Target, a DUF4143 domain-containing protein from an unclassified Ketobacter (possibly just one domain): MDQYEVGYVLETDSGFIAMETKLSATVRKSDFRGIERFARHVEQHFHSGILFYDGDHVLPFGEKLWAVPIACMWSGQ

Starting antibody Fv: VH: QVQLQESGPGLVAPSQSLSITCTVSGFSLTSYYVNWVRQPPGKGLEWLGMIHSDGRTSYNSALKSRLSISKDNSKSQVFLKMNSLHTDDTARYYCARLTTRFRSYWGQGTTLTVSS VL: DIVLTQSPASLSASVGETVTITCRASGNIDESLAWYQQKQGKSPQLLVYYADDLEDGVPSRFSGSGSGTQYSLKINSLQPDDFGSYYCQHYDLQSYTFGGGTKLEIK

The two are predicted to dock like this:
Amino acid sequence: MDQYEVGYVLETDSGFIAMETKLSATVRKSDFRGIERFARHVEQHFHSGILFYDGDHVLPFGEKLWAVPIACMWSGQ
Amino acid sequence: QVQLQESGPGLVAPSQSLSITCTVSGFSLTSYYVNWVRQPPGKGLEWLGMIHSDGRTSYNSALKSRLSISKDNSKSQVFLKMNSLHTDDTARYYCARLTTRFRSYWGQGTTLTVSS
Amino acid sequence: DIVLTQSPASLSASVGETVTITCRASGNIDESLAWYQQKQGKSPQLLVYYADDLEDGVPSRFSGSGSGTQYSLKINSLQPDDFGSYYCQHYDLQSYTFGGGTKLEIK
């Protein structure tokens, strides 16, 4: 059924936030395949997807998807 | 459920302008991008442009000088305008949520004929 | 801008045959490629995304493959409902590009 899994999912009042981690400073569109498969499964209940990576900048990856420095995950808690 | 519906003039004379409206339901224009695609009779699909959830636009570089895409989030409407029409602009015009990344949804399209 | 070149432009085949349609990109597209089917008079329908992921409800006789600049759609054991036009499509976060299309006709 689903060959791509996300690391974890946060359920909020506004929908699901899907999250993954990548221990690399390089991010590609294909790094979001698991998040995107989850988003297709939950349809209108999907809010956003975040790939935490070993870089310095928040990078947009199109519609509802973001690459975010991994330090922000831990400091933003 | 997600739906998109195009509404346009049908027939327009050369050198005039086209205005087509896409009315959407089942999603918010502040959350998703909307694209315009056309298909001349018997020919392939051609992407025209898109409007982002935040209102930024991107256009097919070959047509950019003649295209304008805008939206009204509160009315759930996206607008396509094209200036200086030519008979080669005769096509079925679609609005769509396109992606290789999420589910895609297409309107049924509206036919534009450019003829004198 | 990326250009997608589909081949063949048209193809005749019989029910039960297996066919392959190709799409070549002018540069590396990192598997960000989709395949659409369009039947006469209908809107396009997504078949495959990310080069080889089937959209829900698409029969398993359809399969996508490829990497880099070379991609293929394979249709095993053609059914009458499979005849129509097929398009590859690429998205680079700023624009979409469609291939020129392949018309699949009954022989």

The site combined a basic helical face (Lys29, Arg33, Arg37 and Arg40, around acidic Glu36), a nonpolar patch (Ala39, Phe46, Phe61 and Leu65), and loops carrying Arg28, Glu43, Glu63 and Lys64. Below, antibody residues are marked heavy or light and numbered sequentially along each chain; unmarked residues belong to the target.

All structures and outcomes here were computed by a prediction model, and real binding may differ. Each step was compared with the reference, the best design up to that point, initially the starting Fv.

## Step 1: light S32R/D53K

Light Ser32 in CDR-L1 grazed Lys29, while light Asp53 in CDR-L2 formed salt bridges with Arg33 and Arg37. Predicted binding was far weaker, and the variant was dropped. No reliable pose emerged, probably because both substitutions set positive charge against a basic surface.

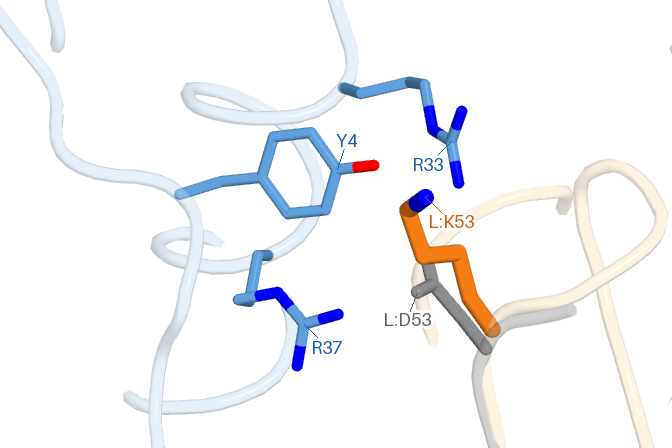
Light D53K overlaid on the reference pose near Arg33 and Arg37, with the old side chain gray, the new one orange and target residues blue. Here and below, any dashes link polar atoms that lie close in one sampled model; the description keeps to bonds found in a majority of the models.

## Step 2: heavy R103D, light E31R

Heavy Arg103 in CDR-H3 paired with Glu43 and hydrogen-bonded to the Arg40 backbone; light Glu31 in CDR-L1 paired with Arg33. The charge reversals were predicted to destabilize the complex greatly and were discarded. The model could not place the variant confidently, consistent with attraction turning into repulsion at either position.

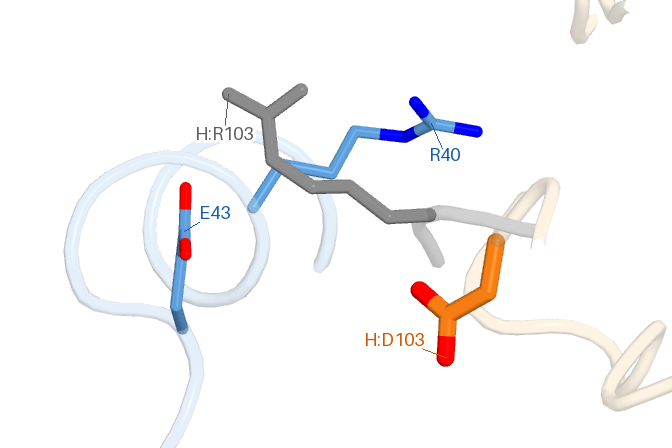
Heavy R103D overlaid on the reference pose near Arg40 and Glu43.

## Step 3: heavy S31D/Y33D

In CDR-H1, heavy Ser31 brushed Glu63 and Lys64. Heavy Tyr33 lay against Gly62 and Glu63, with a backbone hydrogen bond to the latter. This variant was predicted to bind more tightly and became the reference. Heavy Asp31 packed against Lys64, a plausible charge match. Heavy Asp33 kept the backbone bond but brought like charge near Glu63, so the gain may have come despite it.

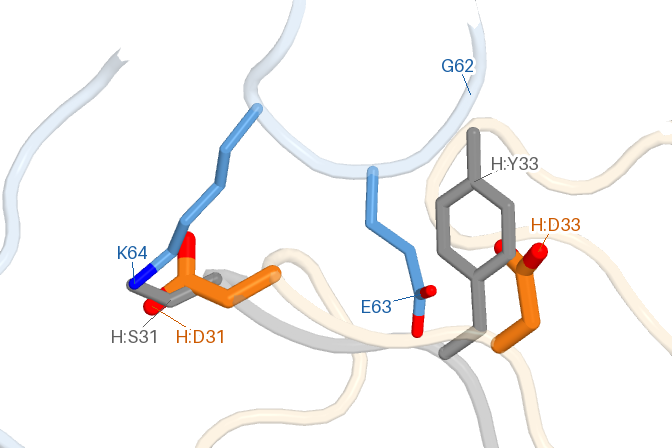
Heavy S31D/Y33D beside Gly62, Glu63 and Lys64.

## Step 4: heavy D33R, light D53P

Heavy Asp33 sat against Glu63, and light Asp53 bridged Arg33 and Arg37. Predicted binding became much weaker, so the reference stood. No dependable pose was found. Although arginine might have complemented Glu63, proline removed the salt bridges and may have distorted CDR-L2.

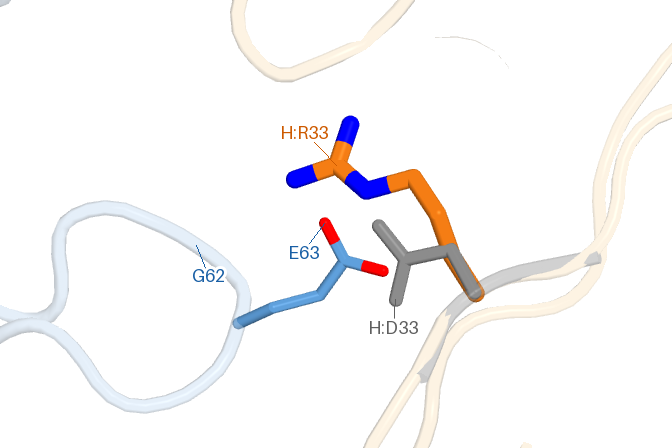
Heavy D33R overlaid on the reference pose near Gly62 and Glu63.

## Step 5: heavy T100P/F102M

Both CDR-H3 residues made backbone hydrogen bonds with Arg40, and heavy Phe102 also rested on Ala39, Phe46 and Glu63. The variant was predicted to bind more weakly and was set aside. Methionine preserved those contacts, but proline lost its bond, and heavy Thr99 left Glu63. Proline, rigid and lacking an amide hydrogen, may have disturbed the loop.

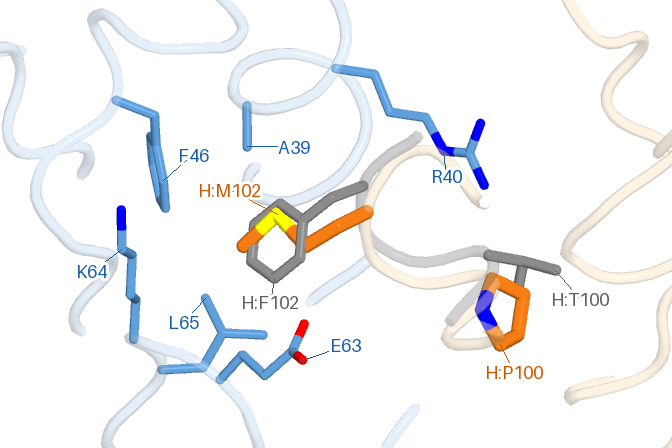
Heavy T100P/F102M among Ala39, Arg40, Phe46 and Glu63.

## Step 6: light Y49F/Y50L

Light Tyr49, a framework residue, packed against Arg40 and hydrogen-bonded to it. Light Tyr50 in CDR-L2 covered Ser30, Arg33 and Glu36, with hydrogen bonds to Lys29, Glu36 and, through backbone, Arg33. A large destabilization was predicted, and the pair was rejected. The pose was uncertain; removing both hydroxyls and one ring plausibly undermined the hold on the helix.

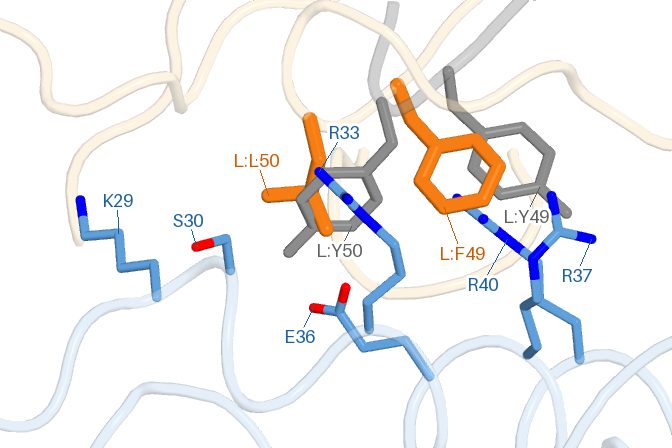
Light Y49F/Y50L near Lys29, Arg33, Glu36 and Arg40.

## Step 7: heavy D31E, light D53E

Heavy Asp31 touched Lys64, and light Asp53 paired with Arg33 and Arg37. Predicted binding was essentially unchanged, and the reference stayed. Light Glu53 kept the salt bridges and heavy Glu31 formed one with Lys64, while light Tyr50 lost its backbone bond to Arg33. Charge seemed to matter more than side-chain length, though opposing effects could have cancelled.

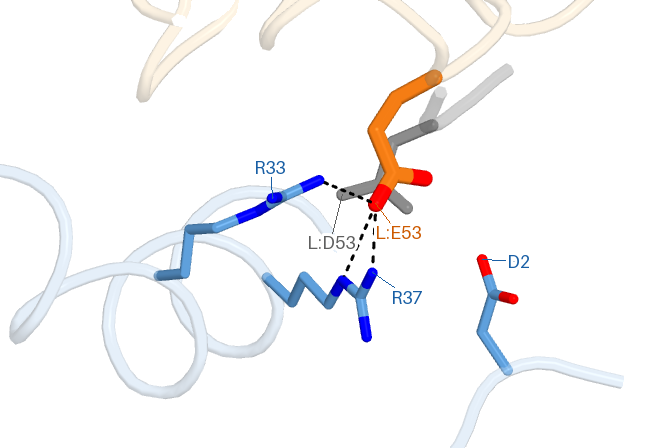
Light D53E beside Arg33 and Arg37.

## Step 8: heavy D33L, light Y50F

Heavy Asp33 contacted Glu63, while light Tyr50 hydrogen-bonded to Lys29 and Glu36. The model predicted far weaker binding, and neither substitution was kept. It gave no convincing pose. Phenylalanine retained the ring without the hydroxyl, pointing to those hydrogen bonds, although leucine could have shared the blame.

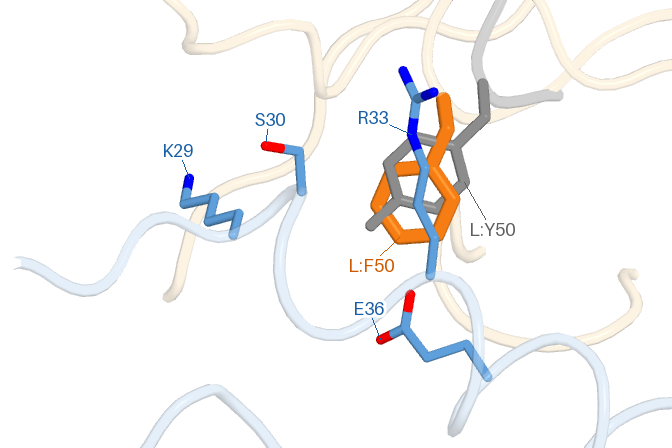
Light Y50F near Lys29, Ser30, Arg33 and Glu36.

## Step 9: light Y49M/D53L

Light Tyr49 engaged Arg40, and light Asp53 engaged Arg33 and Arg37. These substitutions were predicted to destabilize the complex severely and went no further. The binding position was unresolved, perhaps because nonpolar side chains left the arginines without polar partners.

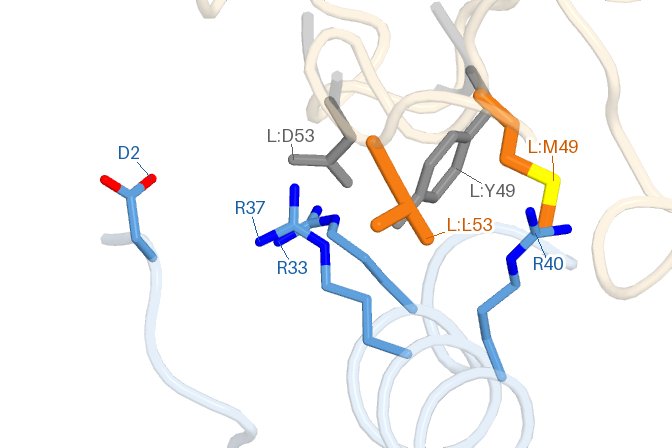
Light Y49M/D53L near Arg33, Arg37 and Arg40.

## Step 10: heavy F102M, light Y91F

Heavy Phe102 lay on Ala39, Phe46 and Glu63; light Tyr91 in CDR-L3 leaned on Lys29. Predicted binding was much weaker, leaving the reference in place. No trustworthy pose resulted. Methionine had preserved contacts in step 5, so the missing hydroxyl or the combination may have mattered, but the known contacts did not explain the loss.

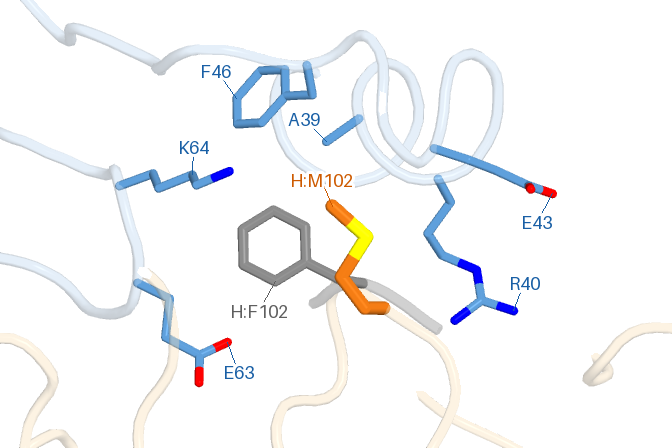
Heavy F102M near Ala39, Arg40, Phe46 and Glu63.

## Step 11: heavy Y105F, light S32D

Heavy Tyr105 in CDR-H3 had no consistent target contact, and light Ser32 hydrogen-bonded to Lys29. The pair was predicted to stabilize the complex and entered the reference. Light Asp32 packed against Lys29 and formed a salt bridge with it, while heavy Phe105 stayed off the target. The new charge pair was the likelier cause, though it was not tested alone.

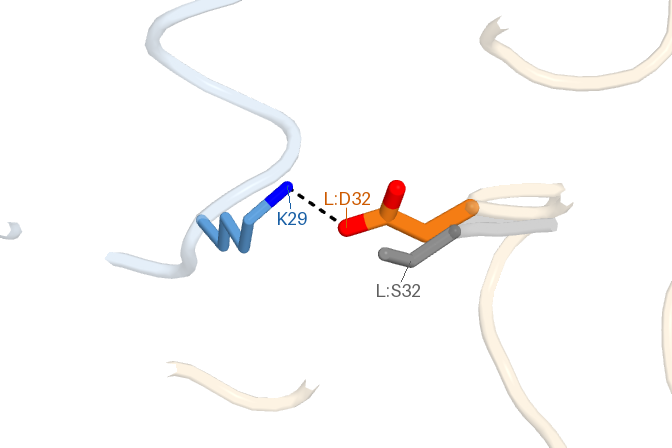
Light S32D beside Lys29.

## Step 12: heavy D33Y, light L93F

Heavy Asp33 sat near the like charge of Glu63, and light Leu93 in CDR-L3 packed against Lys29 and Phe61. The variant was predicted to bind far more weakly and was dropped. Heavy Tyr33 regained Gly62, and light Phe93 kept leucine's partners. The contacts offered no clear explanation, although the larger ring at light 93 may have fitted poorly.

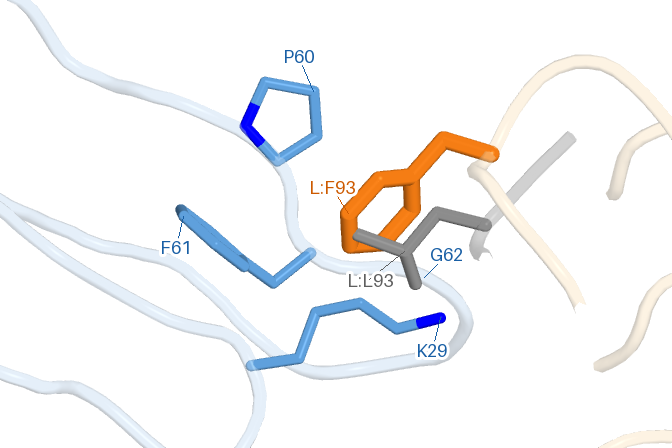
Light L93F near Lys29, Pro60, Phe61 and Gly62.

## Step 13: heavy D33Y/L98A

Heavy Asp33 still faced Glu63, while heavy Leu98 in CDR-H3 made no lasting target contact. Predicted binding was stronger, and this became the reference. Heavy Tyr33 covered Gly62 and Glu63 without the charge conflict. Heavy Ala98 remained off the target, but heavy Arg101 gained a backbone bond to Arg40 and left Leu65, suggesting that the loop had shifted. Either substitution could have helped, and the contrast with step 12 cast suspicion on light L93F.

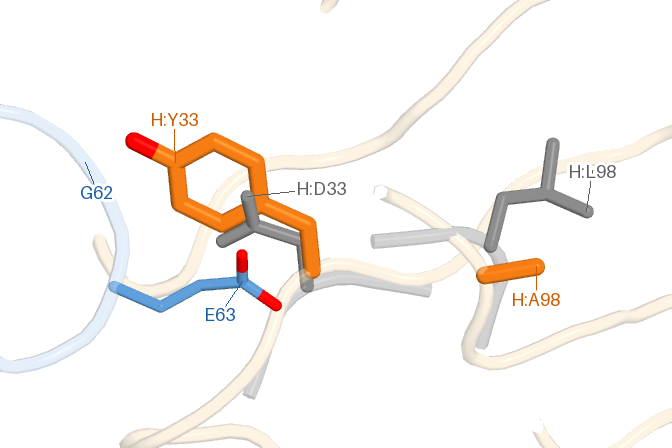
Heavy D33Y/L98A with Gly62 and Glu63.

## Step 14: light Y49I/Y50F

Light Tyr49 rested on Arg40; light Tyr50 lay along the helix, hydrogen-bonding to Lys29, Arg33 and Glu36. Much weaker binding was predicted, and the tyrosines were retained. Light Ile49 still touched Arg40 and light Phe50 packed against Arg33, Glu36 and Arg37, but the hydrogen bonds vanished, as did the backbone bond from heavy Arg101 to Arg40. Packing apparently could not replace these polar contacts.

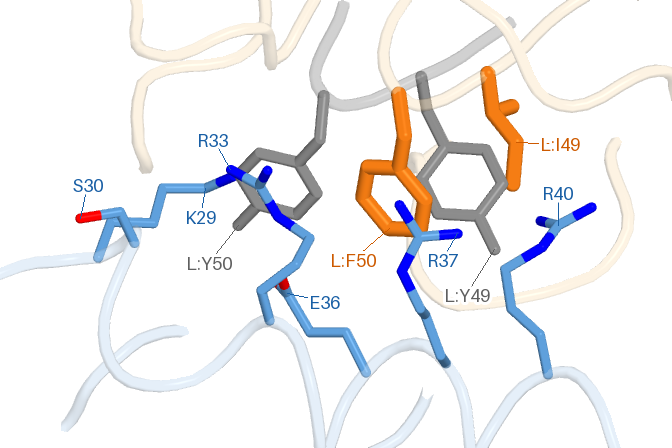
Light Y49I/Y50F among Lys29, Arg33, Glu36, Arg37 and Arg40.

## Step 15: heavy D31P, light D56E

Heavy Asp31 packed against Lys64, and light Asp56 in CDR-L2 only skimmed Arg40 and His41. The pair was predicted to destabilize the complex and was not adopted. Heavy Pro31 still touched Lys64, but light Glu56 made no stable contact, heavy Tyr32 left Glu63 and heavy Phe102 left Leu65. Proline may have cost charge complementarity or reshaped CDR-H1.

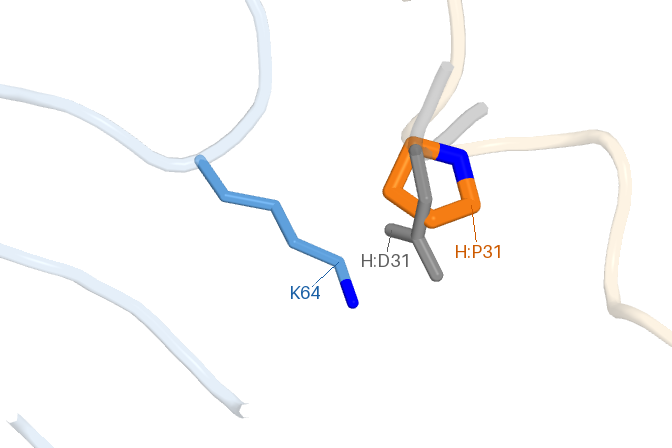
Heavy D31P beside Lys64.

## What the target wanted

The best design came from step 13 and carried heavy S31D/L98A/Y105F and light S32D. It was predicted to bind far more tightly than the starting Fv, with moderate confidence in the interface.

Final sequence: VH: QVQLQESGPGLVAPSQSLSITCTVSGFSLTDYYVNWVRQPPGKGLEWLGMIHSDGRTSYNSALKSRLSISKDNSKSQVFLKMNSLHTDDTARYYCARATTRFRSFWGQGTTLTVSS VL: DIVLTQSPASLSASVGETVTITCRASGNIDEDLAWYQQKQGKSPQLLVYYADDLEDGVPSRFSGSGSGTQYSLKINSLQPDDFGSYYCQHYDLQSYTFGGGTKLEIK

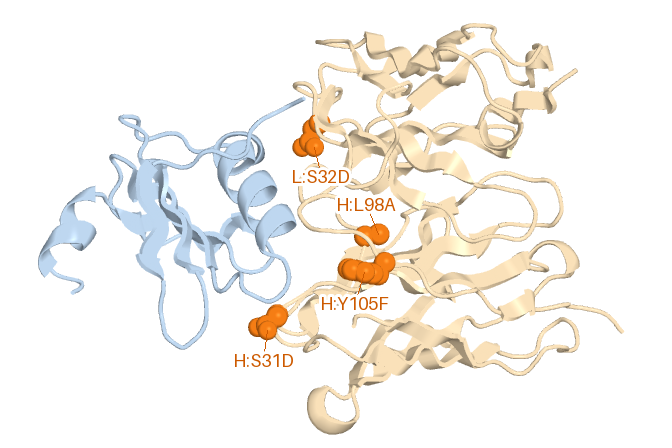
The final complex, with the target pale blue, the antibody pale orange and side chains differing from the start as orange spheres.

Although substitutions were only tested in pairs, the predictions favored an acidic light chain against the basic face: Asp30 at Arg28, Asp32 at Lys29, Glu31 and Asp52 at Arg33, aspartate or glutamate at 53 between Arg33 and Arg37, and Glu55 at Arg40. They also favored light Tyr49 on Arg40, light Tyr50 with its hydroxyl intact, and light Tyr91 and Leu93 against Lys29.

On the heavy chain, the favored arrangement paired Arg101 and Arg103 with the target's Glu36 and Glu43, and set heavy Phe102 on the nonpolar patch. An acidic heavy 31 suited Lys64, and heavy Tyr33 covered Gly62 and Glu63, although aspartate was tolerated there.

The predictions argued against positive or nonpolar replacements for the light-chain acids, reversed salt bridges, loss of the interface tyrosine hydroxyls, proline at the contact-loop positions tried and, less certainly, extra bulk at light 93.